# Shaping a minibinder against Csx16

The starting design is a 94-residue minibinder that lays a five-stranded sheet against its target, the CRISPR-associated protein Csx16 from Oceanospirillaceae. Every structure and outcome here is a computed prediction, not a lab measurement.

Target sequence: MTTWIVSRHPGAIEWLARRGFGAGHHVAHLDPARPAKGDTVVGTLPVPLIARLTERGVDYLHLTIPVPAERRGTELSADELEHLGACLQRFAAKRIPVP

Starting design: GEEIEEEENEKYGSNLLAAESFDEYLLFYFSKKLNELFIYFKKGDYEEFIWIDNVTKKGIKEAIKLLKNIKKMKLSKFMKKAIDKTIKKLEKLL

Computed backbone of the complex, before any changes:
Amino acid sequence: MTTWIVSRHPGAIEWLARRGFGAGHHVAHLDPARPAKGDTVVGTLPVPLIARLTERGVDYLHLTIPVPAERRGTELSADELEHLGACLQRFAAKRIPVP
Amino acid sequence: GEEIEEEENEKYGSNLLAAESFDEYLLFYFSKKLNELFIYFKKGDYEEFIWIDNVTKKGIKEAIKLLKNIKKMKLSKFMKKAIDKTIKKLEKLL
């Protein structure tokens, strides 16, 4: 069982490490074919990737970061993430065709 | 800073391209073994994706058309280069 830590952002990686996710397989971008059933993925993935992971029996923990509008596109430190109320939430998603 | 990452995985016959900048993100993924194609693009609040479970030449052509339309947006030179690389990868599948 592998835990995949998916982020390019040093602050997020450090924040996740503080929350017990420091000993995972770190990747900047996830190849969706690599996680196996029973693995866990932690990150900020787009919904379609979350749906693919759900189909494969892969658990997903989403890092939710309440980013103020003025900070969009800037690097946030782990301390800033904590102050802003960053959290982990478990999600599953299902792709439903649009008519 | 800005990097275009490309990977190939022989076990899954997969090809990955990932590119990220300040407010732009592109993920391309194709697996011959799983017969699937995934493209995700984001610029600010704008998002586009294609997910094909049974890859056909028609589906590949539609993916290329989508990427060409995305390229018409105001994008960084970095992201335009990443899109061009992705189109070339798709064209090799035709």

The binder's first three strands cover a target loop running from H29 to A33, while binder E20 forms a salt bridge with target R8. On strands 4 and 5, the aromatic residues F38, Y40 and F49 meet a nonpolar target patch of P46, P48 and L49. Nearby, binder E36 and D53 pair with target R52 and R95.

Each round mutates the working design, the best one so far. Mutations always refer to the binder.

## Round 1: E5V/F22G/Y25E

On this prediction, E5V/F22G/Y25E would make binding weaker. Beforehand, E5 rests against target H29, Y25 grazes it, and loop residue F22 lies against target R72 and G73. Losing two rings may cost useful surface, but the variant has no reliable pose to confirm that. The starting design stays.

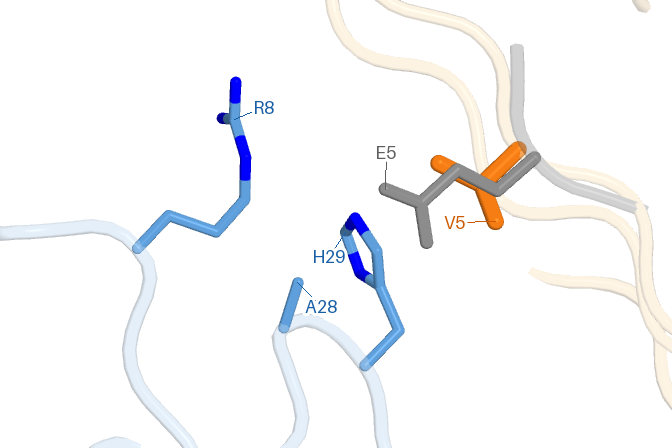
E5V near target R8, A28 and H29, with the old side chain gray, the new one orange and target residues blue. Here and below, any dashes link polar atoms that lie close in one sampled model; the discussion ignores those that don't recur across predictions.

## Round 2: Y29F/F49Y

Within the binder, the Y29F/F49Y change decreases predicted affinity for the target. Y29 on strand 3, which covers target D31, P32 and A33, loses its hydroxyl, while F49 on strand 5, against target P48, gains one. The variant's placement is uncertain, so neither can be singled out, and both are dropped.

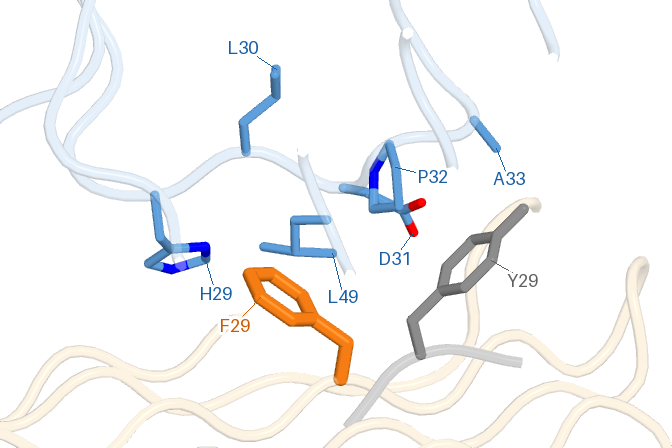
Y29F beside target D31, P32 and A33.

## Round 3: S14D/L34S

From what the model says, S14D/L34S likely diminishes binding. S14 on strand 2 hydrogen bonds to target D31, and loop residue L34 touches target A33. No trustworthy pose emerges, but aspartate would plausibly repel D31, and serine offers less nonpolar surface than leucine. Neither is kept.

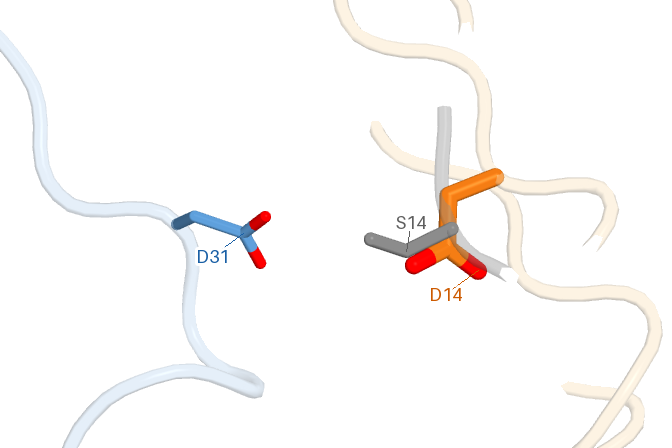
S14D next to target D31.

## Round 4: E36R/F38V

E36R/F38V is predicted to make binding much weaker. Both sit on strand 4, where E36 pairs with target R52 and F38 covers target P48 and L49. Facing arginine with arginine while shrinking a hydrophobic contact could explain the loss, though the variant cannot be placed reliably. The working design stands.

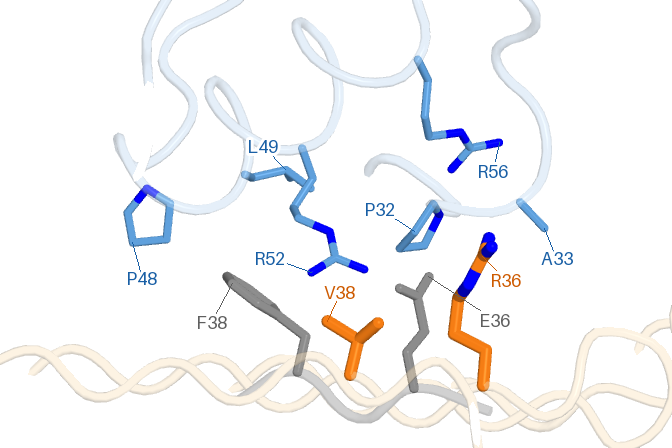
E36R and F38V near target P48, L49, R52 and R56.

## Round 5: L16N/L34D/F38Y

The L16N/L34D/F38Y change sharply decreases computed affinity. The two leucines lie against target D31 and A33, and F38 against target P48 and L49. All three replacements are more polar, and burying polar groups without partners is costly. With no dependable pose, that reason remains an inference. The set is discarded.

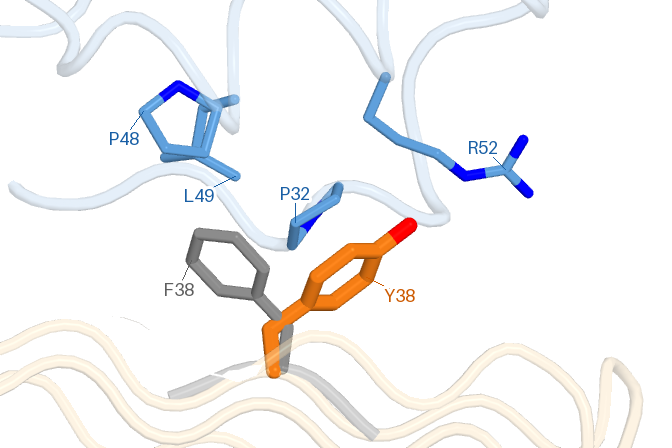
F38Y near target P48, L49 and R52, with the variant laid onto the earlier design's pose.

## Round 6: E20Q/W51N

The model suggests that E20Q/W51N diminishes binding. Glutamine removes the charge that pairs with target R8. On strand 5, asparagine replaces a broad ring spanning target A51, R52, E55 and R95. Either loss could matter, and the new pose is too uncertain to say which. The starting design remains.

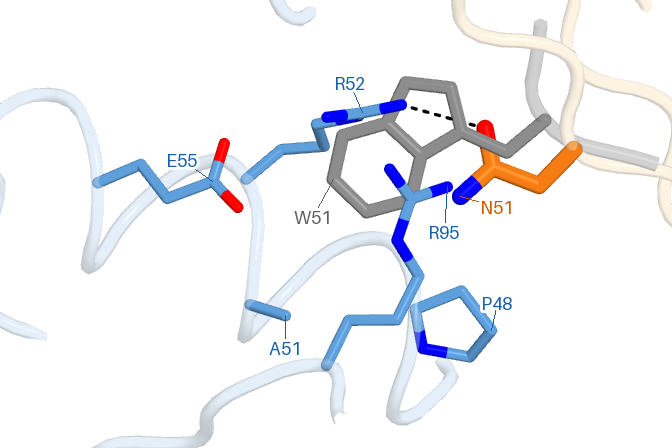
W51N facing target A51, R52, E55 and R95.

## Round 7: E7Y/E20Y/Y40W

On this prediction, E7Y/E20Y/Y40W would make binding much stronger. On strand 2, Y20 trades the salt bridge with target R8 for packing against both R8 and H29. On strand 4, W40 keeps the contact with target P46 and also reaches L45. Position 7 on strand 1, previously without a steady partner, now brushes target D31.

Aromatic faces suit the flat groups of arginine and histidine, as well as proline's ring. That may outweigh the contacts lost between binder Y29, F38 and W51 and target D31, P48 and A51, respectively. The three mutations share the credit and all enter the working design.

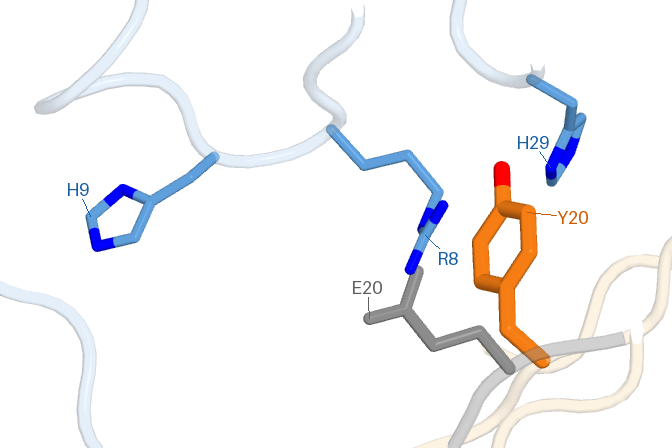
E20Y beside target R8, H9 and H29.

## Round 8: S14T/F22K

The S14T/F22K change leaves predicted affinity about the same. T14 rests against target D31 without serine's hydrogen bond, and binder Y7 settles against D31 too. F22 only skims target G73 in the working design, and K22 finds no steady partner. These small shifts may cancel out, and neither mutation is carried forward.

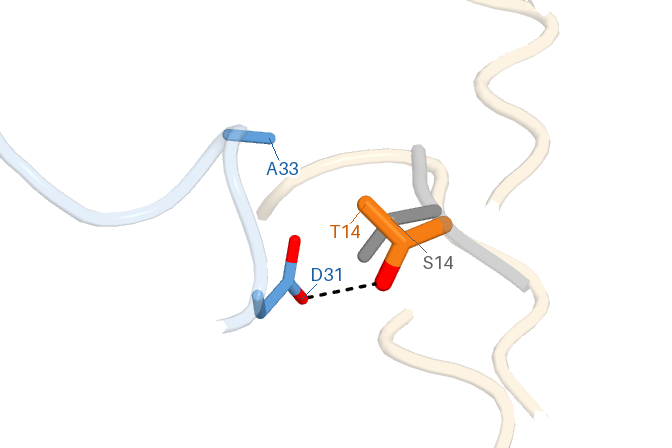
S14T near target D31 and A33.

## Round 9: F49Y/L66F

From what the model says, F49Y/L66F likely enhances binding. Y49 touches target P46 and P48 just as phenylalanine does, and position 66, in the binder's first helix, has no steady target contact before or after. Binder F38 regains target P48, but the contacts otherwise explain little. Both mutations join the working design. F49Y also appears in round 2's losing pair, so its companions or background seem to matter.

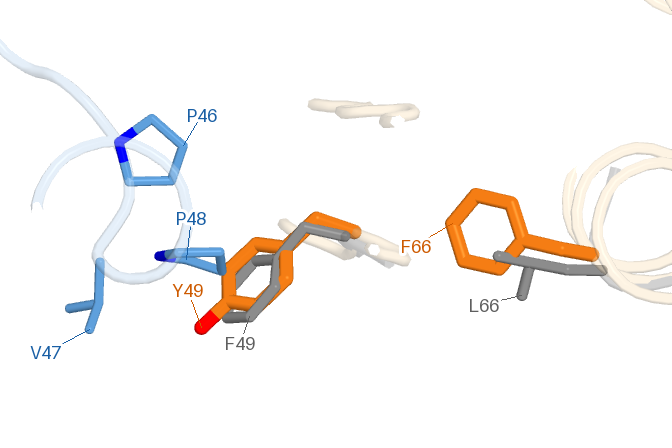
F49Y and L66F, with target P46, V47 and P48.

## Round 10: S14D/L16F

S14D/L16F is expected to make binding much weaker. D14 replaces the hydrogen bond to target D31 with a negative charge close to that acid. F16 adds target L30 to its D31 contact, but binder Y12, F22 and F38 lose target A33, G73 and P46, respectively. Repulsion fits both this result and round 3, although S14D is never tested alone. The pair is dropped.

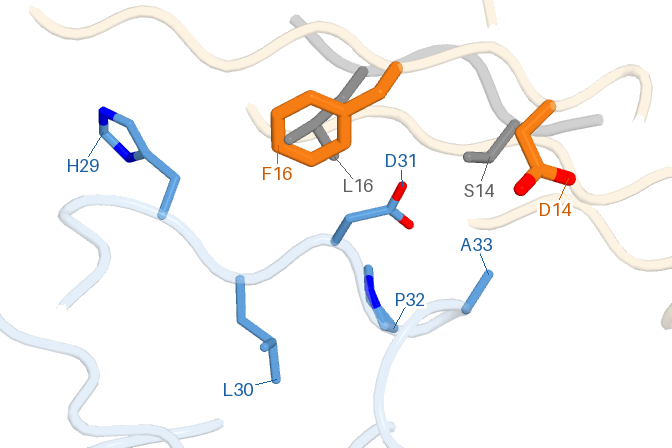
L16F and S14D along the target loop from H29 to A33.

## Round 11: A18Y/Y20W/F38M

Within the binder, A18Y/Y20W/F38M decreases modelled affinity. The larger rings on strand 2 keep the same target partners, H29 for Y18 and both R8 and H29 for W20. M38 touches target L49 in place of P46 and P48.

Binder E3 and E5 gain salt bridges to target R8, and E5 hydrogen bonds to target H29. However, binder F22 and Y25 lose their packing on target G73 and R8, and binder E36 its bridge to target R56. The new polar contacts apparently do not compensate, and the working design is unchanged.

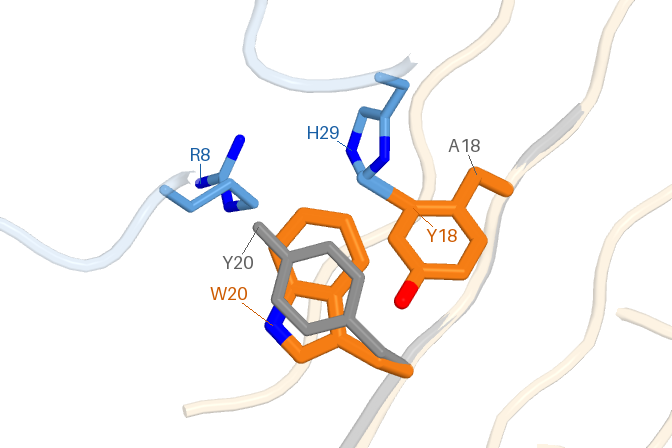
Y20W and A18Y near target R8 and H29, with the old binder laid onto the new pose.

## Round 12: Y20D/W40Y/D45H

According to the model, Y20D/W40Y/D45H likely diminishes binding greatly. It removes the ring against target R8 and H29, shrinks the one on target P46, and takes away a loop acid paired with target R72. The variant has no convincing pose, so the cost cannot be divided among them. None is retained.

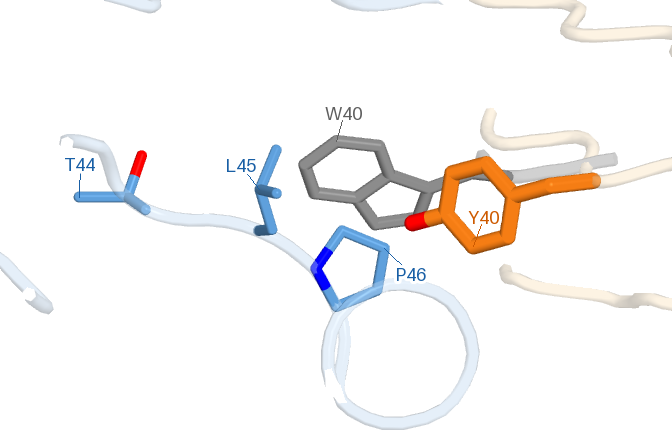
W40Y beside target T44, L45 and P46.

## Round 13: Y7E/F22I/Y25E

On this prediction, Y7E/F22I/Y25E would weaken binding. Y7 lightly touches target H29, whereas E7 puts a negative charge near target D31. I22 loses target G73, and E25 exchanges packing on target R8 and H29, plus a hydrogen bond to H29, for a salt bridge with R8. Binder F38 and Y49 also leave target P46, and binder D45 leaves target R72. Repulsion and lost packing probably outweigh the new bridge, and the set is dropped.

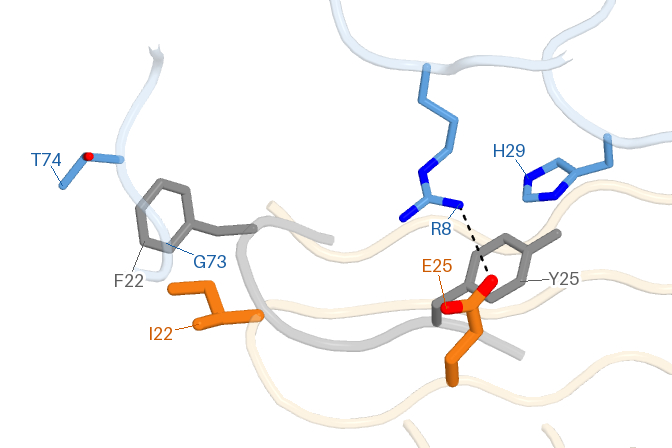
Y25E and F22I with target R8, H29, G73 and T74.

## Round 14: N9G/Y49R

The N9G/Y49R change greatly decreases predicted affinity. N9 makes only glancing contact with target D31 and R34, but glycine could loosen strand 1. Y49 covers target P46 and P48, and arginine there would bring positive charge toward a target region already carrying arginines. Both ideas are tentative without a reliable pose. The working design stays.

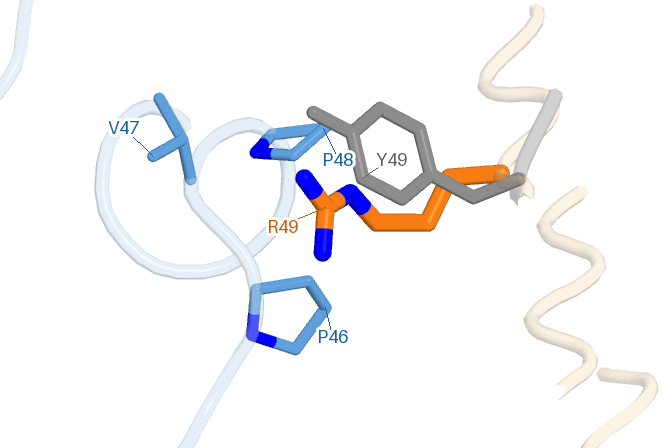
Y49R near target P46, V47 and P48, with the variant laid onto the earlier design's pose.

## Round 15: K11E/Y49D

From what the model says, K11E/Y49D likely enhances binding. D49 gives up target P46, keeps P48 and forms a salt bridge with R95. Loop position 11 has no steady target contact either way. Elsewhere, binder E5 and Y7 engage target H29 and binder L27 reaches target P46, while binder F22, Y25 and F38 lose target G73, R8 and P46, respectively.

A positive neighborhood could explain why position 49 accommodates rings and aspartate while the arginine variant fares badly, though K11E may contribute too. Both mutations are carried forward.

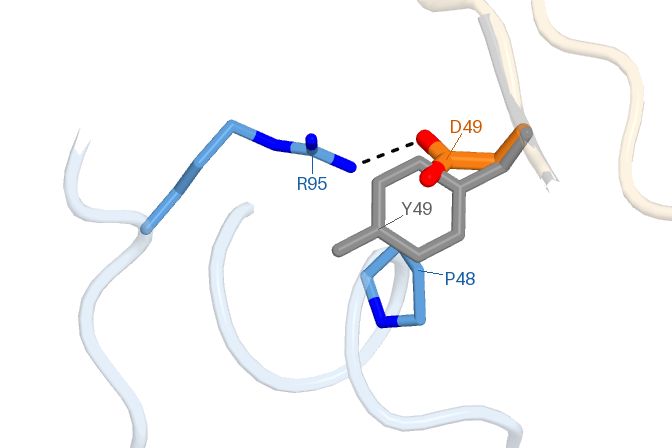
Y49D with target P48 and R95, with the old binder laid onto the new pose.

## Round 16: Y20E/F38L

Y20E/F38L is predicted to make binding much weaker. In the working design, Y20 lies against target R8 and H29 and hydrogen bonds to R8, while F38 rests on target P48. The variant's position is unresolved, but the result echoes rounds 11 and 12, where replacing one or both of these rings also accompanies a loss. Both rings stay.

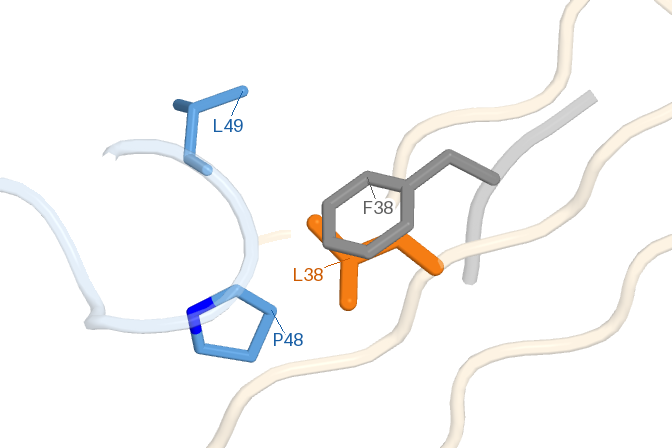
F38L beside target P48 and L49.

## Round 17: S14R/L27W/W40V

The S14R/L27W/W40V change sharply decreases computed affinity. It replaces the serine that hydrogen bonds to target D31 and both residues resting on target P46. Arginine could complement D31 but may be too long, while W27 may crowd strand 3 and V40 may fall short of the proline. No dependable pose tests these ideas, and none of the mutations is kept.

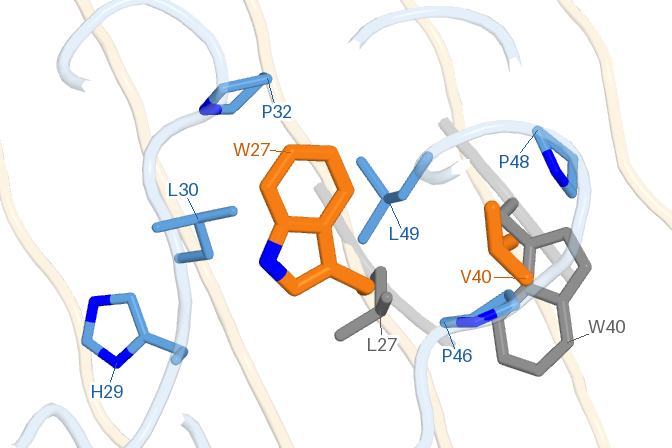
L27W and W40V near target P32, P46, P48 and L49.

## The final design

The best design is the one from round 15. It differs from the start by E7Y/K11E/E20Y/Y40W/F49D/L66F, has a confidently modelled interface and is predicted to bind much more strongly.

Final design: GEEIEEYENEEYGSNLLAAYSFDEYLLFYFSKKLNELFIWFKKGDYEEDIWIDNVTKKGIKEAIKFLKNIKKMKLSKFMKKAIDKTIKKLEKLL

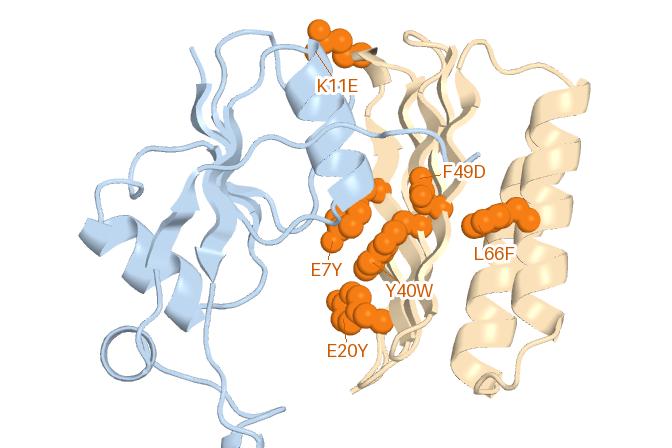
The whole final complex, with the target pale blue, the binder pale orange and side chains that differ from the start as orange spheres.

## What Csx16 wants from a binder

Every round combines mutations, so these preferences are inferred from groups. The predictions favor aromatic packing at two sites: binder Y20 against target R8 and H29, with binder Y7 also on H29, and binder F38 and W40 over target P48 and P46, supported by binder L27.

Along the target's D31 to A33 stretch, they favor a small hydroxyl side chain at binder position 14, with binder L16, Y29 and L34 providing packing. Toward the target's arginines, they favor acids: binder E36 pairs with target R52 and R56, D53 with target R52, and D49 with target R95. Binder W51 adds a broad face against target L49 and R52.

The predictions argue against acids at binder positions 7 and 14, near target D31, and against arginine at 36 or 49. They also disfavor polar replacements for the leucines at 16 and 34, and smaller side chains in place of the rings at 20, 38, 40 and 51.